The target was a HIT domain-containing protein, a member of the histidine triad family. Its site ran from a short N-terminal helix carrying I5, K8 and I9, across a largely hydrophobic patch formed by I14 to F17 and I31, to the loop from Y86 to P89, with K118 at one edge.

Target sequence: MNDCIFCKIVKGDIPCFKVYEDEKFLGFLDIKPLNPGNSLLITKEHYRWVYDVPGFGNYWEAAKKLALATQKVVRSNSINFLTLGYEVPHAHIRIVPRFENDGHIDGIRTTAIKQIPKEEMKQIAEKINKITSG

Starting binder sequence: NLSKEYEEIMEKLEKRLEELEDFFPSEEYRELSVKIKQAQQMLYRIALFIEDEEQRRKLLKQVLDLFREVDKAIIEILNQ

Folding the sequences together gives this model.
Amino acid sequence: MNDCIFCKIVKGDIPCFKVYEDEKFLGFLDIKPLNPGNSLLITKEHYRWVYDVPGFGNYWEAAKKLALATQKVVRSNSINFLTLGYEVPHAHIRIVPRFENDGHIDGIRTTAIKQIPKEEMKQIAEKINKITSG
Amino acid sequence: NLSKEYEEIMEKLEKRLEELEDFFPSEEYRELSVKIKQAQQMLYRIALFIEDEEQRRKLLKQVLDLFREVDKAIIEILNQ
Repeated sequence: MNDCIFCKIVKGDIPCFKVYEDEKFLGFLDIKPLNPGNSLLITKEHYRWVYDVPGFGNYWEAAKKLALATQKVVRSNSINFLTLGYEVPHAHIRIVPRFENDGHIDGIRTTAIKQIPKEEMKQIAEKINKITSG
Repeated sequence: NLSKEYEEIMEKLEKRLEELEDFFPSEEYRELSVKIKQAQQMLYRIALFIEDEEQRRKLLKQVLDLFREVDKAIIEILNQ
């Protein structure tokens, strides 16, 4: 879809904090992060929903790889995966690191955005990308 | 942090989103709300990543064109 913000990011027209890339998928930090290291793993081709993506299992293997690299870098207790998809109509998996007392309690509060300085975001992304690209 | 101009545009987009959600909870109105949210994300990314002023103006124009498109569509719906 030509006016899709995620398609523009894939093309390189709009920058991102990249954390993962392969032939079919691109991962980058959410700029409204719910916790440090919160990222989105998107398809390079435009699909509306996660379940529309060919190679569905491979998509989730990539999500696992990104999640484990993220957990190592930010030292989270666990990782949550969400596939809501209502704000940007381009398939994406939200990868949310979880910490004790992080304000999300028994679920994910999608409005509980953390303020993380740009330089810290850059450093987190560089560390994650180093692992996922190695 | 967004400049005052960017903050004002963001606020207008948020208000339009609220108007859509409060009055018109259908798939047509959902499509318009998605456009508003994408415009908001573009605006935020421009403020966060784009330092070159010429590029900022070019991209901001795209956000404003999208806002005008959505605003026109909402006004047409409200006049039905």

The binder was an 80-residue helical minibinder that initially met the target mostly through helix 2. No binding was measured, and all structures and outcomes here came from structure prediction. Each variant was compared with its parent, the best design up to that point.

## Variant 1

Mutating V to T at position 34, L to I at 48 and F to V at 49 gave a variant that scored far below the parent. Originally V34 touched target P89, L48 lay against target I31 and K118, and F49 covered target P15, C16, F17 and I31. The variant could not be placed reliably, so its contacts were unknown. Shorter reach and β-branching within the helix may have contributed.

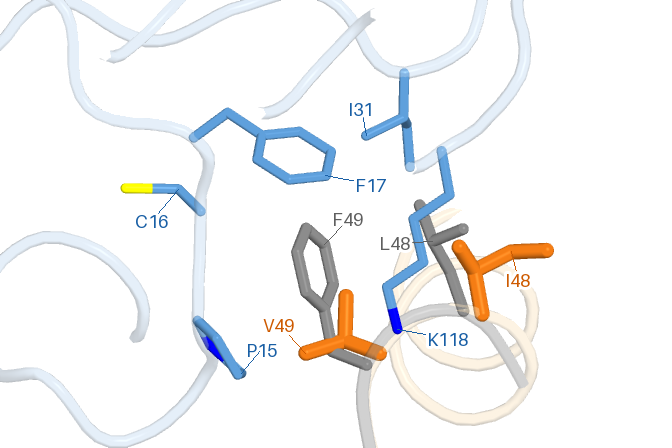
F to V at 49 and L to I at 48, overlaid on the parent's pose near target P15, C16, F17, I31 and K118, with old side chains gray, new ones orange and target residues blue. The close-ups each come from a single predicted structure, whose polar contacts are dashed; the text follows the consensus of the predictions, so the two can differ.

## Variant 2

The calculation favored D to R at position 65 with L to M at 66. Neither helix 3 position had held a steady target contact. Now R65 formed a salt bridge with target D3, which M66 just grazed. Replacing a negative charge with a positive one near an aspartate was the likely benefit, although the mutations were not separated. Both were kept.

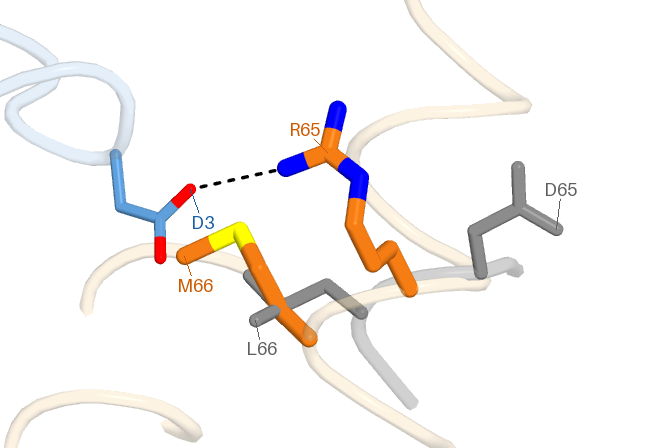
L to M at 66 and D to R at 65, beside target D3.

## Variant 3

K to H at position 37, Y to F at 44 and L to V at 59 were strongly disfavored together. The parent's side chains had rested against target E87, K32 and I14, respectively. With no dependable model of the new complex, the loss could not be traced to any one mutation.

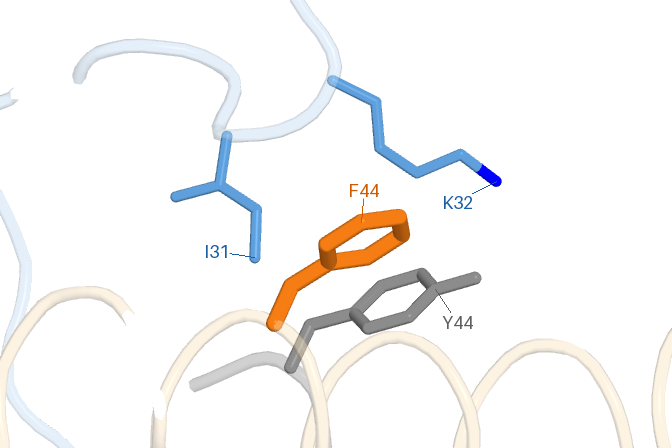
Y to F at 44, with target I31 and K32.

## Variant 4

R to Y at position 45, made alone, scored above the parent and was carried forward. The arginine had lain among target I5, I9, I14 and I31 while hydrogen bonding to the backbone of target P15. Tyrosine gave up that bond but kept the isoleucine contacts, suggesting that a large uncharged ring suited this greasy pocket better. Binder Q38 and Q41 also gained hydrogen bonds to target E87.

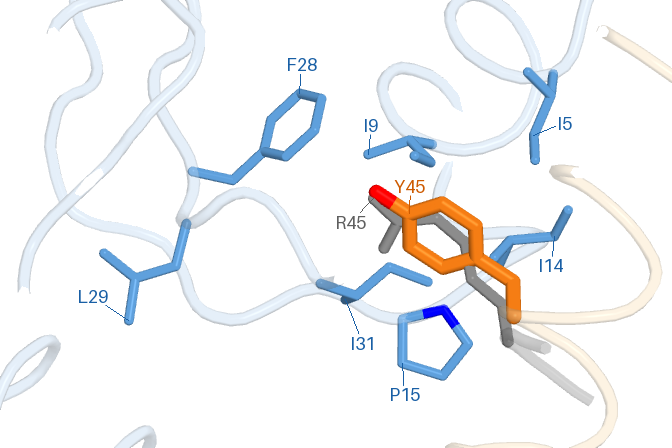
R to Y at 45, among target I5, I9, I14, P15 and I31.

## Variant 5

Next came Q to L at position 41, L to F at 48 and F to L at 49, which the calculation favored. Position 41 traded contacts with target E87 and V88 for hydrophobic packing on target I5 and I31. F48 retained target I31 and K118 and reached M121 too, while L49 still covered target P15 to F17. Binder E51 gained a salt bridge with target K118. Broader nonpolar coverage plausibly outweighed the lost hydrogen bonds to target E87, and all three mutations entered the parent.

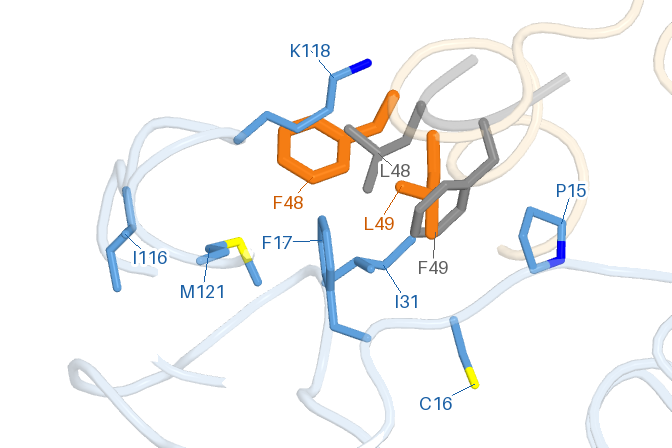
F to L at 49 and L to F at 48, near target P15, C16, F17, I31, K118 and M121.

## Variant 6

V to I at position 34 with I to V at 50 scored level with the parent, which was retained. Position 34 still touched target P89 and position 50 still touched target P15, although binder L49 slipped off target C16.

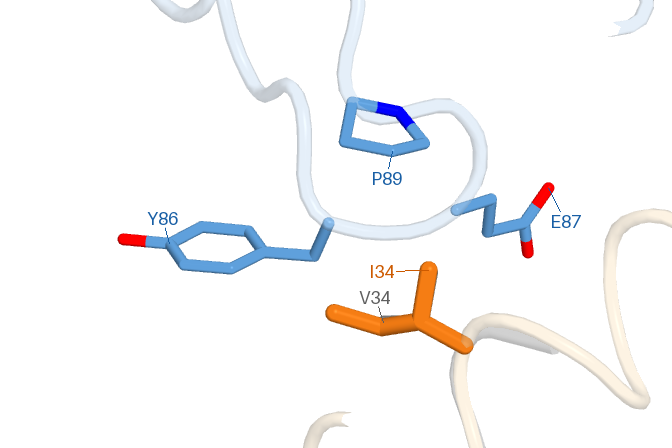
V to I at 34, beside target Y86, E87 and P89.

## Variant 7

On its own, I to V at position 50 was neither favored nor disfavored, and was dropped. Valine preserved the contact with target P15, so isoleucine's extra carbon seemed dispensable. Binder M42 shifted from target I5 to I14.

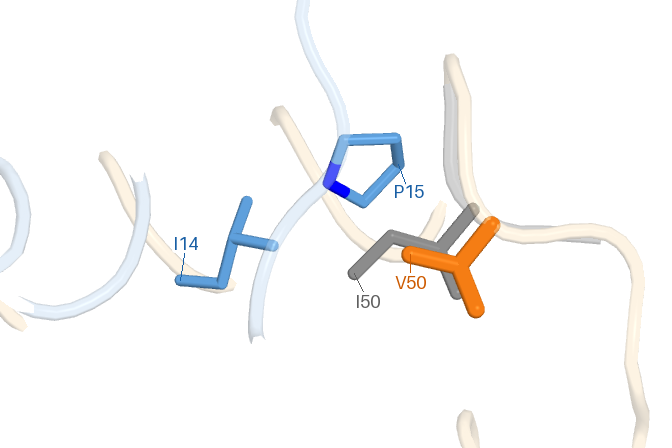
I to V at 50, next to target I14 and P15.

## Variant 8

Combining S to R at position 33, K to I at 37 and D to K at 71 lifted the variant above the parent, which it replaced. I37 leaned on target E87 as the lysine had, and positions 33 and 71 made no steady target contact before or after. The contacts did not explain the gain.

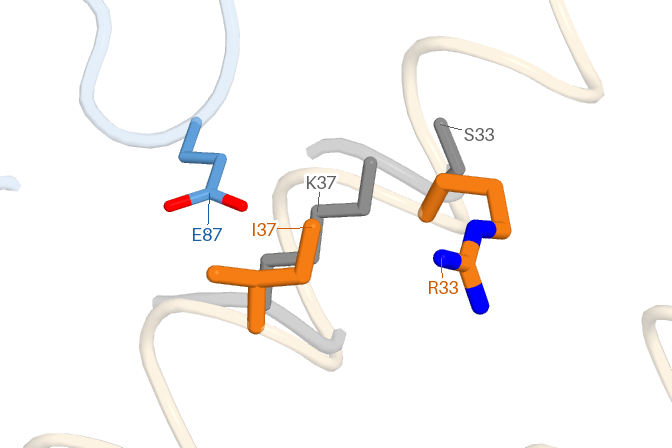
K to I at 37 and S to R at 33, with target E87.

## Variant 9

V to I at position 34, this time alone, made no appreciable difference and was not kept. Either side chain sat against target P89, apparently with nothing to gain from extra bulk.

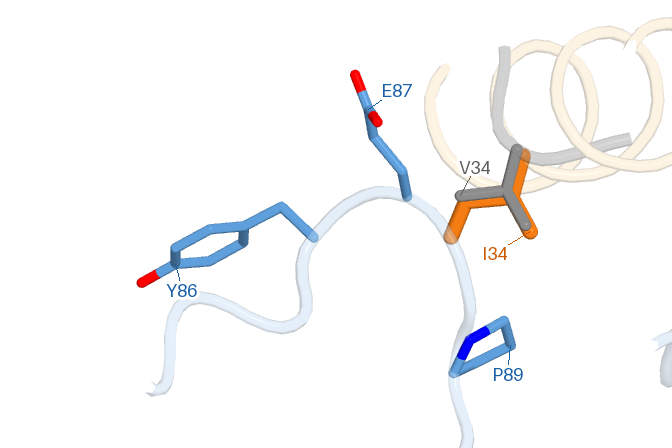
V to I at 34, facing target Y86, E87 and P89.

## Variant 10

With E to S at position 18, the variant scored about the same as the parent, which stayed in place. Neither residue at this helix 1 position engaged the target, though binder L49 picked up a contact with target I31.

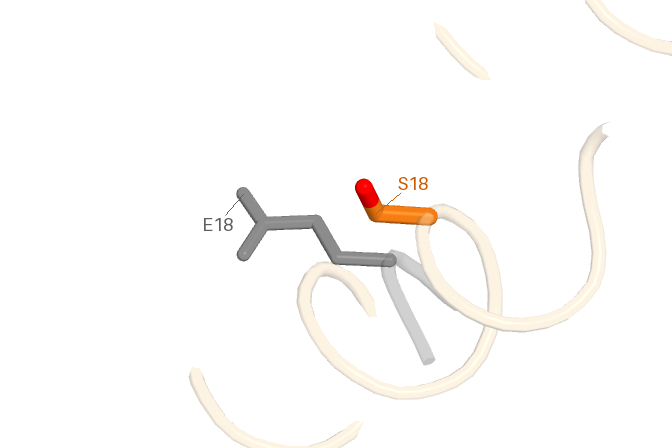
E to S at 18, with no target residue close enough to draw.

## Variant 11

The calculation was indifferent to M to I at position 10, and methionine remained. This hydrophobic exchange in helix 1 lay away from the interface.

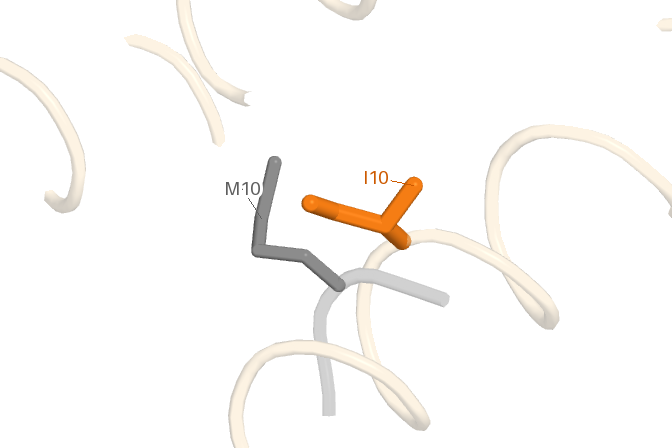
M to I at 10, with no target residue nearby.

## Variant 12

R to E at position 30, Y to E at 44 and Q to D at 62 together scored above the parent and were adopted. Y44 had packed against target I31 and K32, whereas E44 let go of the isoleucine and formed a salt bridge with the lysine. Q62 had hydrogen bonded to target D3 and K8, and D62 instead made a salt bridge to target K8. Position 30 stayed out of contact, while binder R33 gained a hydrogen bond to the backbone of target Y86. Pairing acids with the two lysines probably helped, though neither was tested alone.

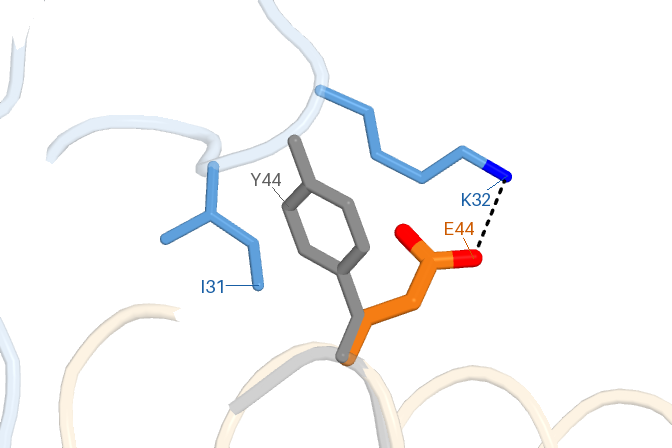
Y to E at 44, beside target I31 and K32.

## Variant 13

The calculation heavily disfavored Y to V at position 45, F to Y at 48 and R to Y at 65. V45 kept target I5 and I14 but no longer reached target I9 or I31. Y48 exchanged target M121 for F17, and Y65 lost the salt bridge with target D3. Binder L41 also came away from target I5 and I31. An underfilled pocket and a broken charge pair were both plausible causes, and the parent stood.

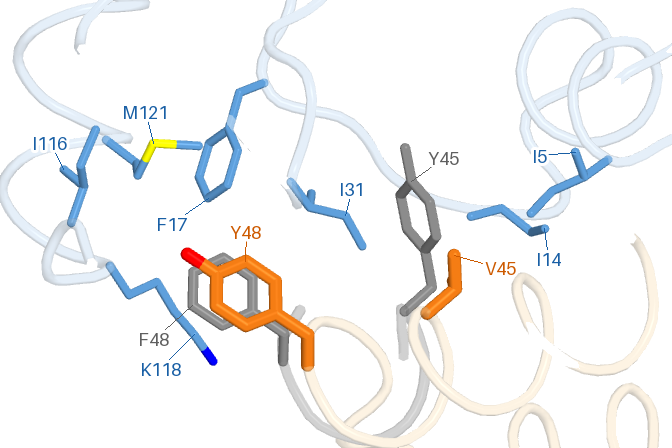
F to Y at 48 and Y to V at 45, among target I5, I14, F17, I31, K118 and M121.

## Variant 14

Changing I to L at binder position 9 and I to K at 74 put the variant below the parent. Neither position held a target contact before or after, so the interface offered no explanation. Lysine may have disturbed packing within the binder.

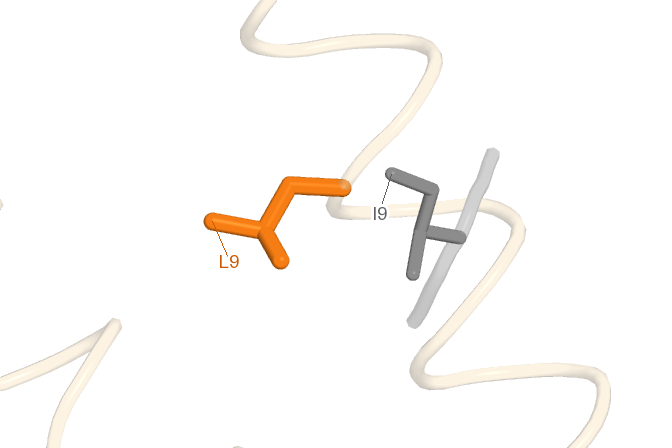
I to L at binder position 9, with no target residue in range.

## Variant 15

E to P at position 27, L to H at 32 and Q to K at 40 were disfavored as a set. None of these helix 2 positions steadily touched the target in either design, but binder R33 lost its hydrogen bond to target Y86. Proline or the more polar histidine might have unsettled the helix.

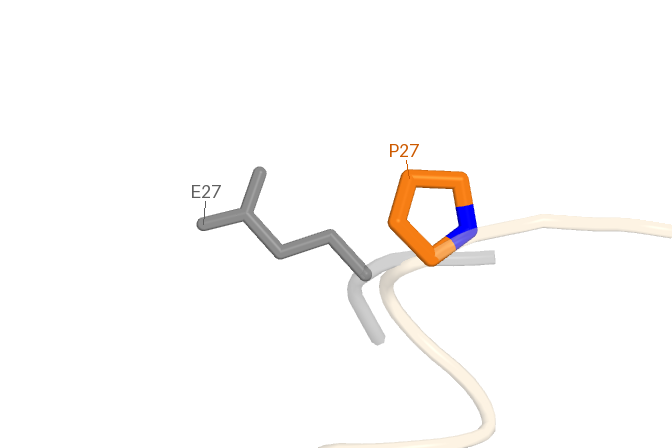
E to P at 27, with no target residue near enough to show.

## Variant 16

V to I at position 34, A to P at 47 and I to K at 74 scored far below the parent. I34 still met target P89, and positions 47 and 74 remained out of contact, but binder L41 lost target I31 and binder L49 lost target C16. Since I34 had been neutral alone, suspicion fell on the other two mutations, especially a proline that could distort the main binding helix.

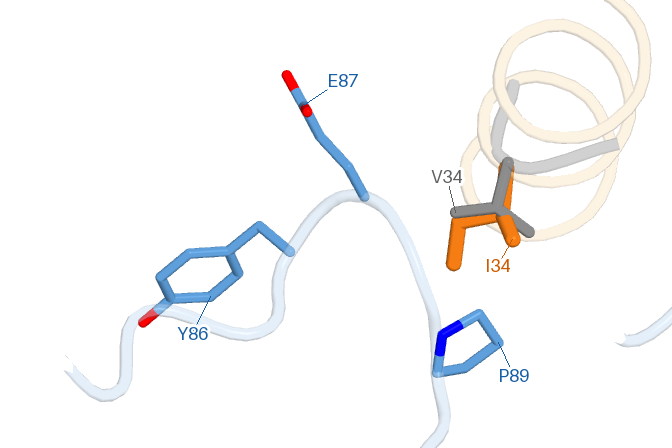
V to I at 34, close to target Y86, E87 and P89.

## The resulting design

The best design was variant 12, which accumulated the mutations of variants 2, 4, 5, 8 and 12. It scored far above the starting binder and had a confidently predicted interface.

Final binder sequence: NLSKEYEEIMEKLEKRLEELEDFFPSEEYEELRVKIIQAQLMLEYIAFLIEDEEQRRKLLKDVLRMFREVKKAIIEILNQ

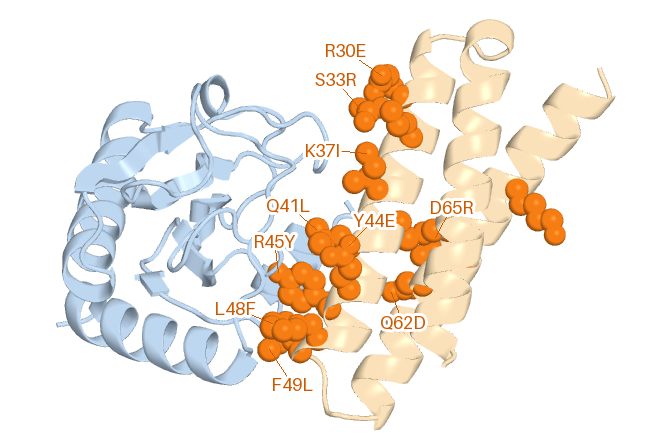
The whole final complex, with the target pale blue, the binder pale orange and side chains that differ from the start as orange spheres.

The predictions favored a hydrophobic center on helix 2. The clearest evidence was for tyrosine over arginine at position 45, among target I5, I9, I14 and I31. Around it, and supported only as a group, were L41 on target I5 and I31, F48 reaching target M121, and L49 over target P15 to F17. Valine and isoleucine served equally at positions 34 and 50, each against a target proline.

At the rim, the favored designs matched the target's charges, with binder E44, E51 and D62 meeting target K32, K118 and K8, respectively, and binder R65 meeting target D3. Although the individual causes were not isolated, the calculations argued against small β-branched residues at 45, 48 and 49, giving up the charge at 65, proline in helix 2, and lysine at 74.